A binder for this site has to satisfy two kinds of chemistry along one extended surface. The target, a hemerythrin domain-containing protein from Bacillaceae, offers hydrophobic patches on either side of a polar middle lined with carboxylates, amides and histidines. Covering such polar groups costs them their water, so they generally need new partners. Every structure here is predicted, and every change in binding is a computational model's estimate rather than a measurement.

Target sequence: MLFQKCLVDGDKQKALQVIEVAIEHWESRTLKHAEAEEDGLYKDMIEANPDMVTTVIQLTRDHDLMRRIVDNLKNLLQIDEPNQRMISLLDSLVIIDQIQNDDEMNKLLVDREK

Starting binder sequence: MSIREIRRELFESKFEQNFDTYAFLLYLLDLLIESNPNDEKIKREAEEQKEKIKERMKKNMEKYEKIIKQ

The predicted pose of the binder on its target:
Amino acid sequence: MLFQKCLVDGDKQKALQVIEVAIEHWESRTLKHAEAEEDGLYKDMIEANPDMVTTVIQLTRDHDLMRRIVDNLKNLLQIDEPNQRMISLLDSLVIIDQIQNDDEMNKLLVDREK
Amino acid sequence: MSIREIRRELFESKFEQNFDTYAFLLYLLDLLIESNPNDEKIKREAEEQKEKIKERMKKNMEKYEKIIKQ
């Protein structure tokens, strides 16, 4: 668990800073890329190869999970004190992003069947 | 646009996104270490995670170079 120790044993002000910076990164970078993929290249991929529909739906679902987690983190930040749920949500963001990236690289971006 | 061109564009976009995310995670881990200077357990665990991230960055760089040379 990447952030578990930060909030349990660490400096609370720095823990909140880590969570705030992570939210900013997801909203301004990761989720912006996800939105561009969903609005553009995923649609082009499905049009070019309808067999990719299931994969694109699964990847889009992973993006939606990250959006919901970011929203939860933003709501929890209003408490102004780090807690165990924030840790779990932040770790989940990283894990989901890694899984989604692996699936996209291995399933969508590689032409193994041709 | 052909499926090959679509895959190439998506791969290049994803590679930039992955690099940004991994660089950011390395920054967060450094922040974690700096914010807990007397906690050797946090330092050790953060350094282990940094090595995993660096390994993923290396693999992605090798994959990107391979595709660009096609």

The design is a 70-residue minibinder whose first helix lies along the site, with the second helix making a few peripheral contacts. Each candidate is built on and compared with the incumbent, the best design so far. Swaps always refer to binder residues.

K63E, in the second helix, has essentially no predicted effect. Lysine and glutamate each only graze the target's M105, so the reversed charge appears to have little to act on. A hydrogen bond forms elsewhere, between binder T21 and target D97, but the starting design remains the incumbent.

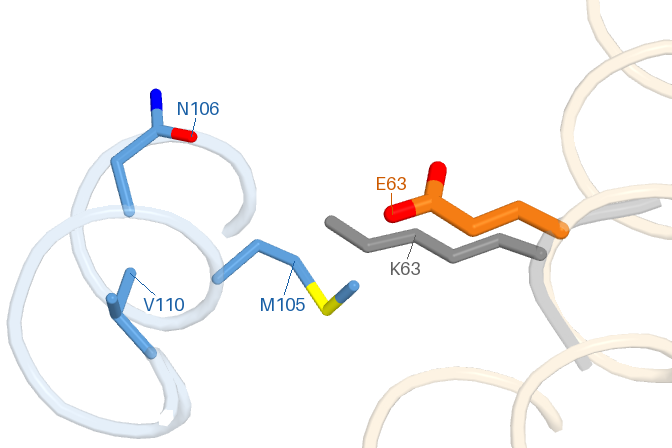
K63E near target M105, N106 and V110, with the old side chain in gray, the new one in orange and target residues in blue. These views use one predicted model apiece and draw its polar contacts as dashes; the text goes by what most predictions agree on, which may be fewer bonds.

I67L is computed to be neutral and is set aside. Near the end of the second helix, neither isomer keeps up any contact with the target, which presumably makes the position of the side-chain branch unimportant.

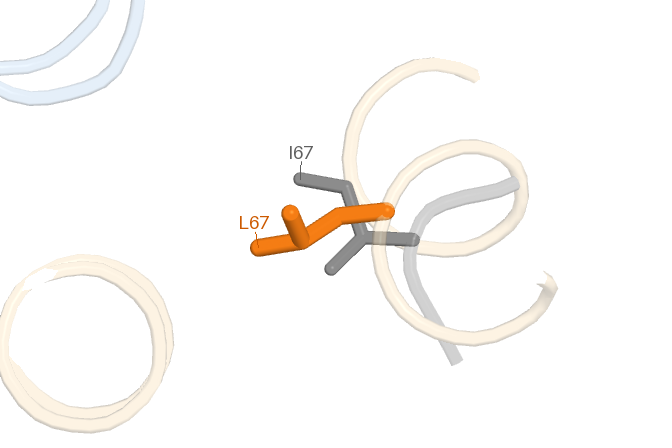
I67L, with no target residue near enough to be drawn.

With E45L, predicted affinity stays about level. This second-helix glutamate only brushes the target's K5, and leucine finds no lasting partner there. Binder L25 also loses its contact with target V94, without an evident net cost. The glutamate stays.

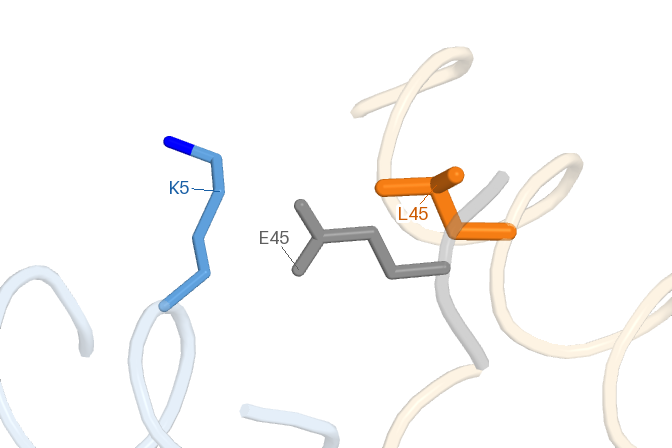
E45L beside target K5.

I42E brings neither a predicted gain nor a loss, and is not kept. Early in the second helix, glutamate rests against the target's K5 as isoleucine does, but it also places a negative charge near target D9. Binder R7 gains a hydrogen bond to the backbone of target V110, while binder I3 and L32 lose touch with target A48 and C6, respectively. These differences may be small or may offset one another.

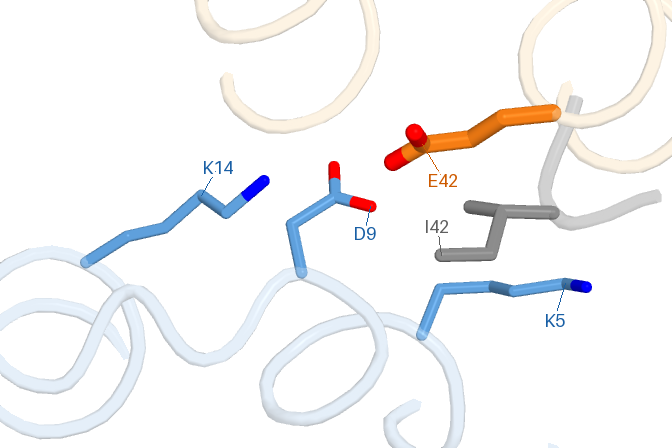
I42E with target K5, D9 and K14.

At the same position, I42L is predicted to leave binding about where it is. Leucine simply takes over the contact with target K5. Since an acid and another aliphatic residue both substitute without consequence, position 42 seems permissive. The incumbent retains isoleucine.

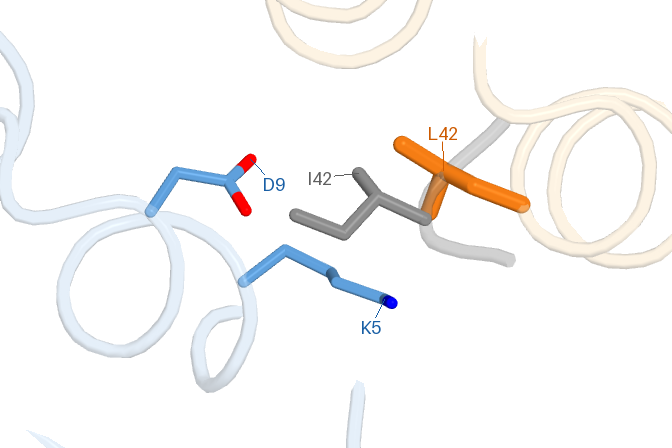
I42L with target K5 and D9.

The predicted effect of F11W/N60S is negligible. In the first helix, tryptophan covers the same target residues as phenylalanine, M105 and L109, so the larger ring recruits no new partner. In the second helix, serine gives up asparagine's faint contact with target M105. The hydrogen bond from binder T21 to target D97 appears again, and neither swap is carried forward.

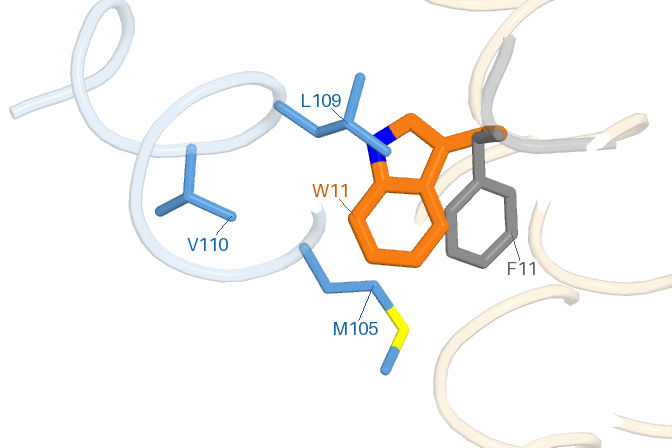
F11W against target M105, L109 and V110.

D39N yields a predicted gain and becomes part of the incumbent. In the loop between the binder's helices, aspartate has no persistent target contact, whereas asparagine just reaches target D9. Replacing a carboxylate with a neutral amide of similar size plausibly eases repulsion from that acid.

Farther away, binder S13 gains hydrogen bonds to target H33 and E37, and binder L32 meets target V18. Binder R7 loses its bond to the backbone of target L108, and binder L10 parts from target L109. The light contact in the loop may therefore be only part of the explanation.

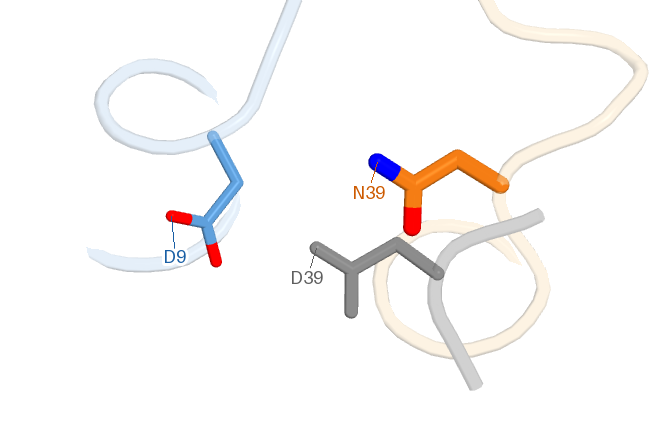
D39N near target D9.

E45D/R56N makes no appreciable difference to predicted affinity, so the incumbent stands. Both positions lie in the second helix. The shorter aspartate still leans on target K5, as E45 does in the incumbent, while asparagine forfeits the salt bridge from R56 to target D102. Binder R7 and L10 pick up contacts around target L108 and L109, and binder S13 loses its newly acquired hydrogen bonds. The salt bridge looks dispensable, at least in this combination.

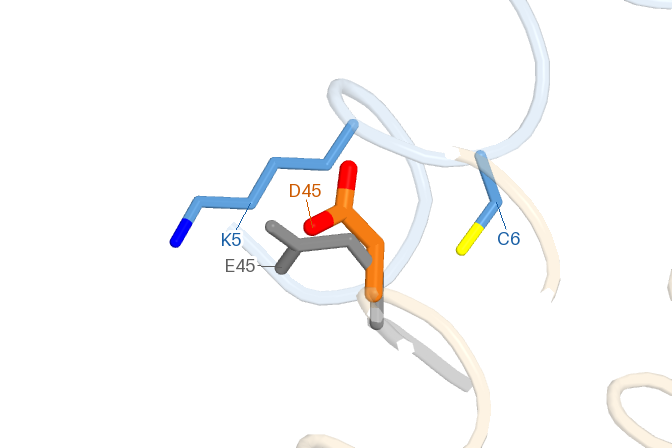
E45D with target K5 and C6.

F24L is predicted to boost binding, and the incumbent now carries F24L/D39N. In the first helix, phenylalanine spans target V21, A22 and H25, whereas leucine keeps only H25. Toward the start of that helix, binder R7 recovers its hydrogen bond to the backbone of target L108, and both R7 and L10 settle against target L109. Binder L10 leaves target M45, and binder S13 stops bonding to target H33.

The reduced local contact does not itself explain the result. One possibility is that the smaller side chain lets the whole helix seat more comfortably.

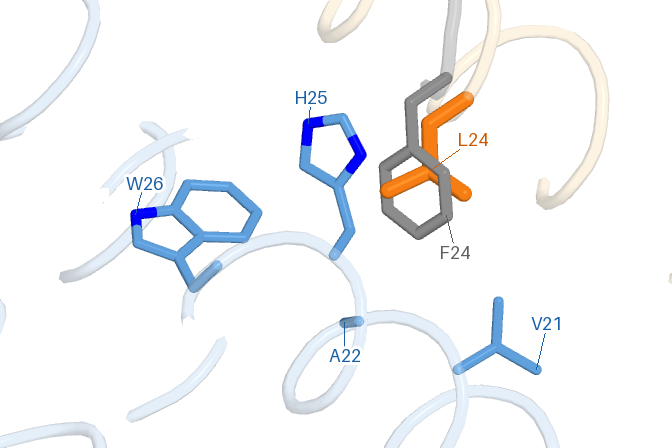
F24L among target V21, A22, H25 and W26.

L29A is computed to be unfavorable and is dropped. This first-helix position touches target L2 before and after the swap. A methyl group buries much less hydrophobic surface than a leucine side chain, however, which probably accounts for the difference even though the partner is unchanged.

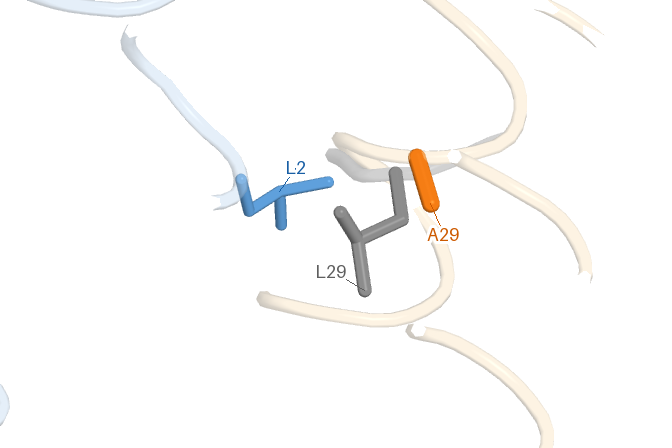
L29A beside target L2.

Predicted affinity decreases with L25I, so leucine stays. From the first helix, leucine sits against target V94, while isoleucine only skims target L2, F3 and V94. Binder R7 also loses contact with target M45 and L109, and binder L10 trades target L108 for M45. The two side chains are equal in size, which points to shape: branching next to the backbone seems to suit this patch less well.

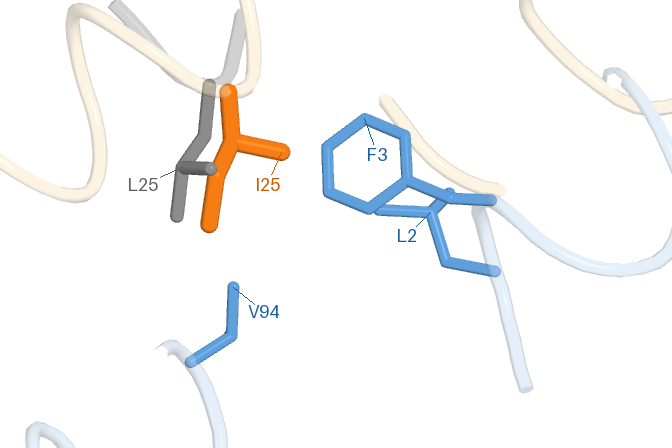
L25I with target L2, F3 and V94.

For R7W, the predicted effect is negative, and the swap is discarded. Early in the first helix, arginine lies along target M45 and L109, donates a hydrogen bond to the backbone of target L108 and forms a salt bridge with target D111. Tryptophan contacts target M45, M52, L108, D111 and R112 but reproduces neither polar interaction. Binder R4 also ends up near the like charge of target R112. The position appears to benefit from arginine's combination of a nonpolar stem and a charged, hydrogen-bonding tip.

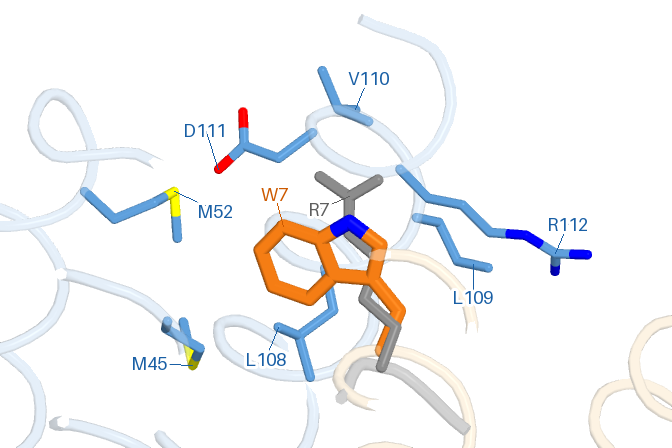
R7W with target M45, M52, L108, L109, D111 and R112.

L10M results in a predicted loss and is not adopted. Leucine in the first helix nestles among target L41, Y42, L108 and L109. Methionine keeps L41 and L108 and adds M45, but lets go of Y42 and L109, while neighboring binder R7 loses its hydrogen bond to the backbone of target L108. Some contacts are gained elsewhere, yet branched leucine seems to fill this pocket better than a linear, more flexible chain.

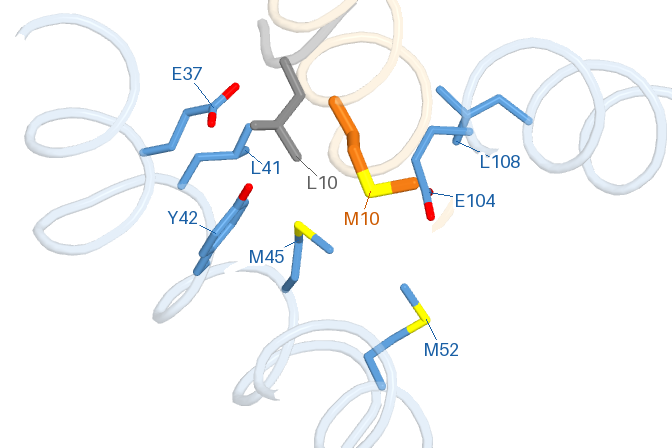
L10M among target residues including L41, Y42, M45 and L108.

L10M/L28V is predicted to diminish binding sharply, leaving the incumbent in place. Methionine repeats the change of partners seen on its own. Farther along the first helix, L28 reaches target F3, V18 and V21, whereas the shorter valine reaches only V18. Because this candidate fares worse than L10M alone, the extra penalty likely comes from valine underfilling that hydrophobic patch, although L28V is not tested separately.

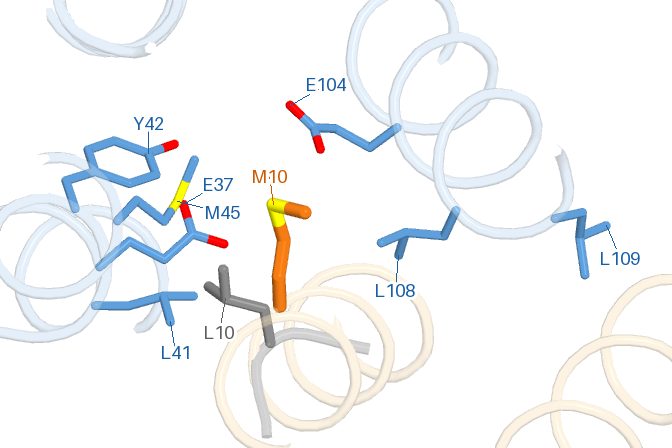
The L10M swap of L10M/L28V, with target residues including L41, Y42, M45, L108 and L109.

D20L produces a large predicted loss and is rejected. Aspartate, midway along the first helix, forms a salt bridge with target R29. Leucine cannot pair with that charge and instead touches target H25, with the binder adopting a different pose. The charge pair may help set the position of the helix, though the rearrangement makes it hard to assign the loss to any one contact.

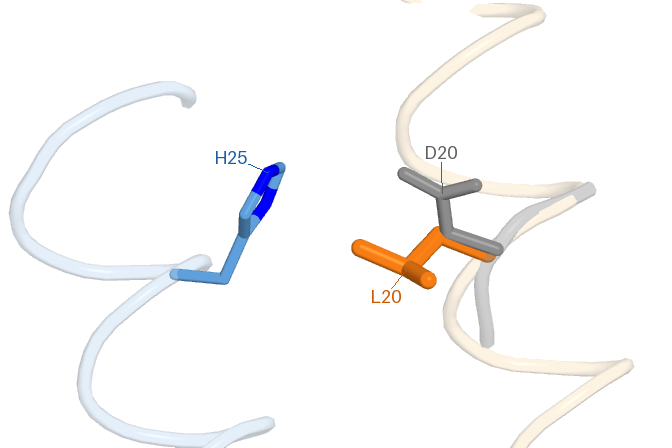
D20L near target H25, with the old binder superimposed on the new pose.

With K14R/Q17K, predicted affinity increases greatly, and this candidate becomes the incumbent. Both first-helix positions face the target's polar middle. Arginine at 14 preserves lysine's salt bridges to target E37 and E104 and its hydrogen bonds to target Q100 and N101, and now also lies against target H33. Lysine at 17 keeps glutamine's contacts with target T30 and H33, replaces a hydrogen bond to target D97 with a salt bridge, and adds a hydrogen bond to target N101.

A broad guanidinium group and an added positive charge plausibly complement this acidic cluster, but the swaps arrive together and neither can take the credit alone. Elsewhere, binder M1 and I6 replace binder E9 against target L41, and binder L10 loses contact with target L108.

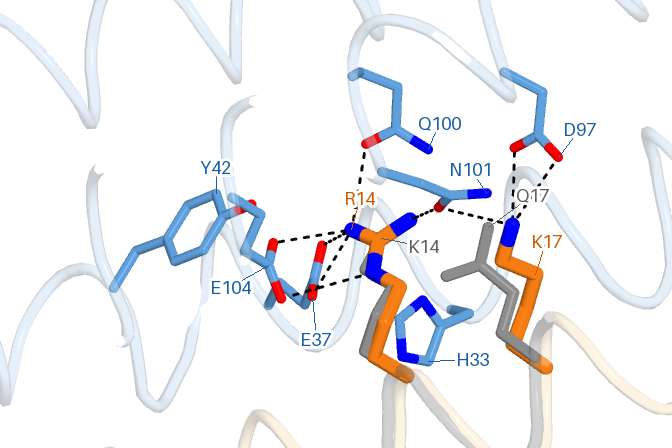
K14R/Q17K with target H33, E37, Y42, D97, Q100, N101 and E104.

The best design overall is K14R/Q17K/F24L/D39N. It shows a large predicted gain over the start, and its interface is modelled with confidence.

Final binder sequence: MSIREIRRELFESRFEKNFDTYALLLYLLDLLIESNPNNEKIKREAEEQKEKIKERMKKNMEKYEKIIKQ

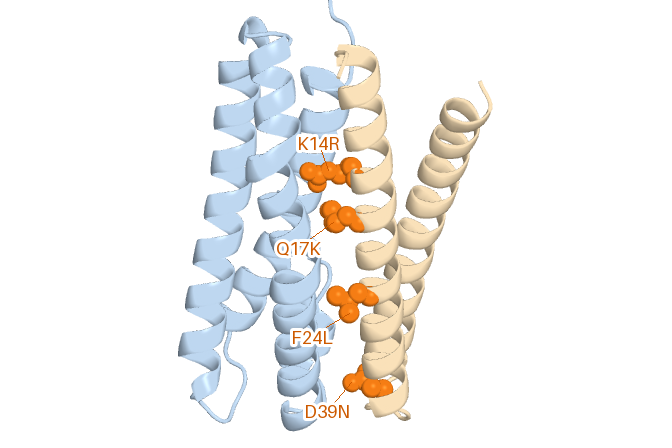
The whole final complex, with the target in pale blue, the binder in pale orange and side chains that differ from the start as orange spheres.

For this target, the predictions favor a long helix with a cationic center between hydrophobic anchors. In the center, they favor binder R14 and K17 together, facing target E37, D97 and E104. They also prefer aspartate to leucine at position 20, although its salt bridge to target R29 is not among the final design's steady contacts. On one side, binder L10 fits the pocket around target L41, Y42 and L109, while binder R7 supplies both nonpolar contact and hydrogen bonds to the target's backbone. On the other, leucines at 25, 28 and 29 cover the patch formed by target L2, F3, V18, V21 and V94. Leucine is preferred to phenylalanine at 24, and a neutral amide to an acid at loop position 39.

The predictions disfavor shortening or reshaping the anchoring leucines, and replacing the charged residues at 7 or 20 with the hydrophobic ones tried. They are largely indifferent to the swaps tried in the second helix, so side-chain shape and charge along the first helix deserve the most attention.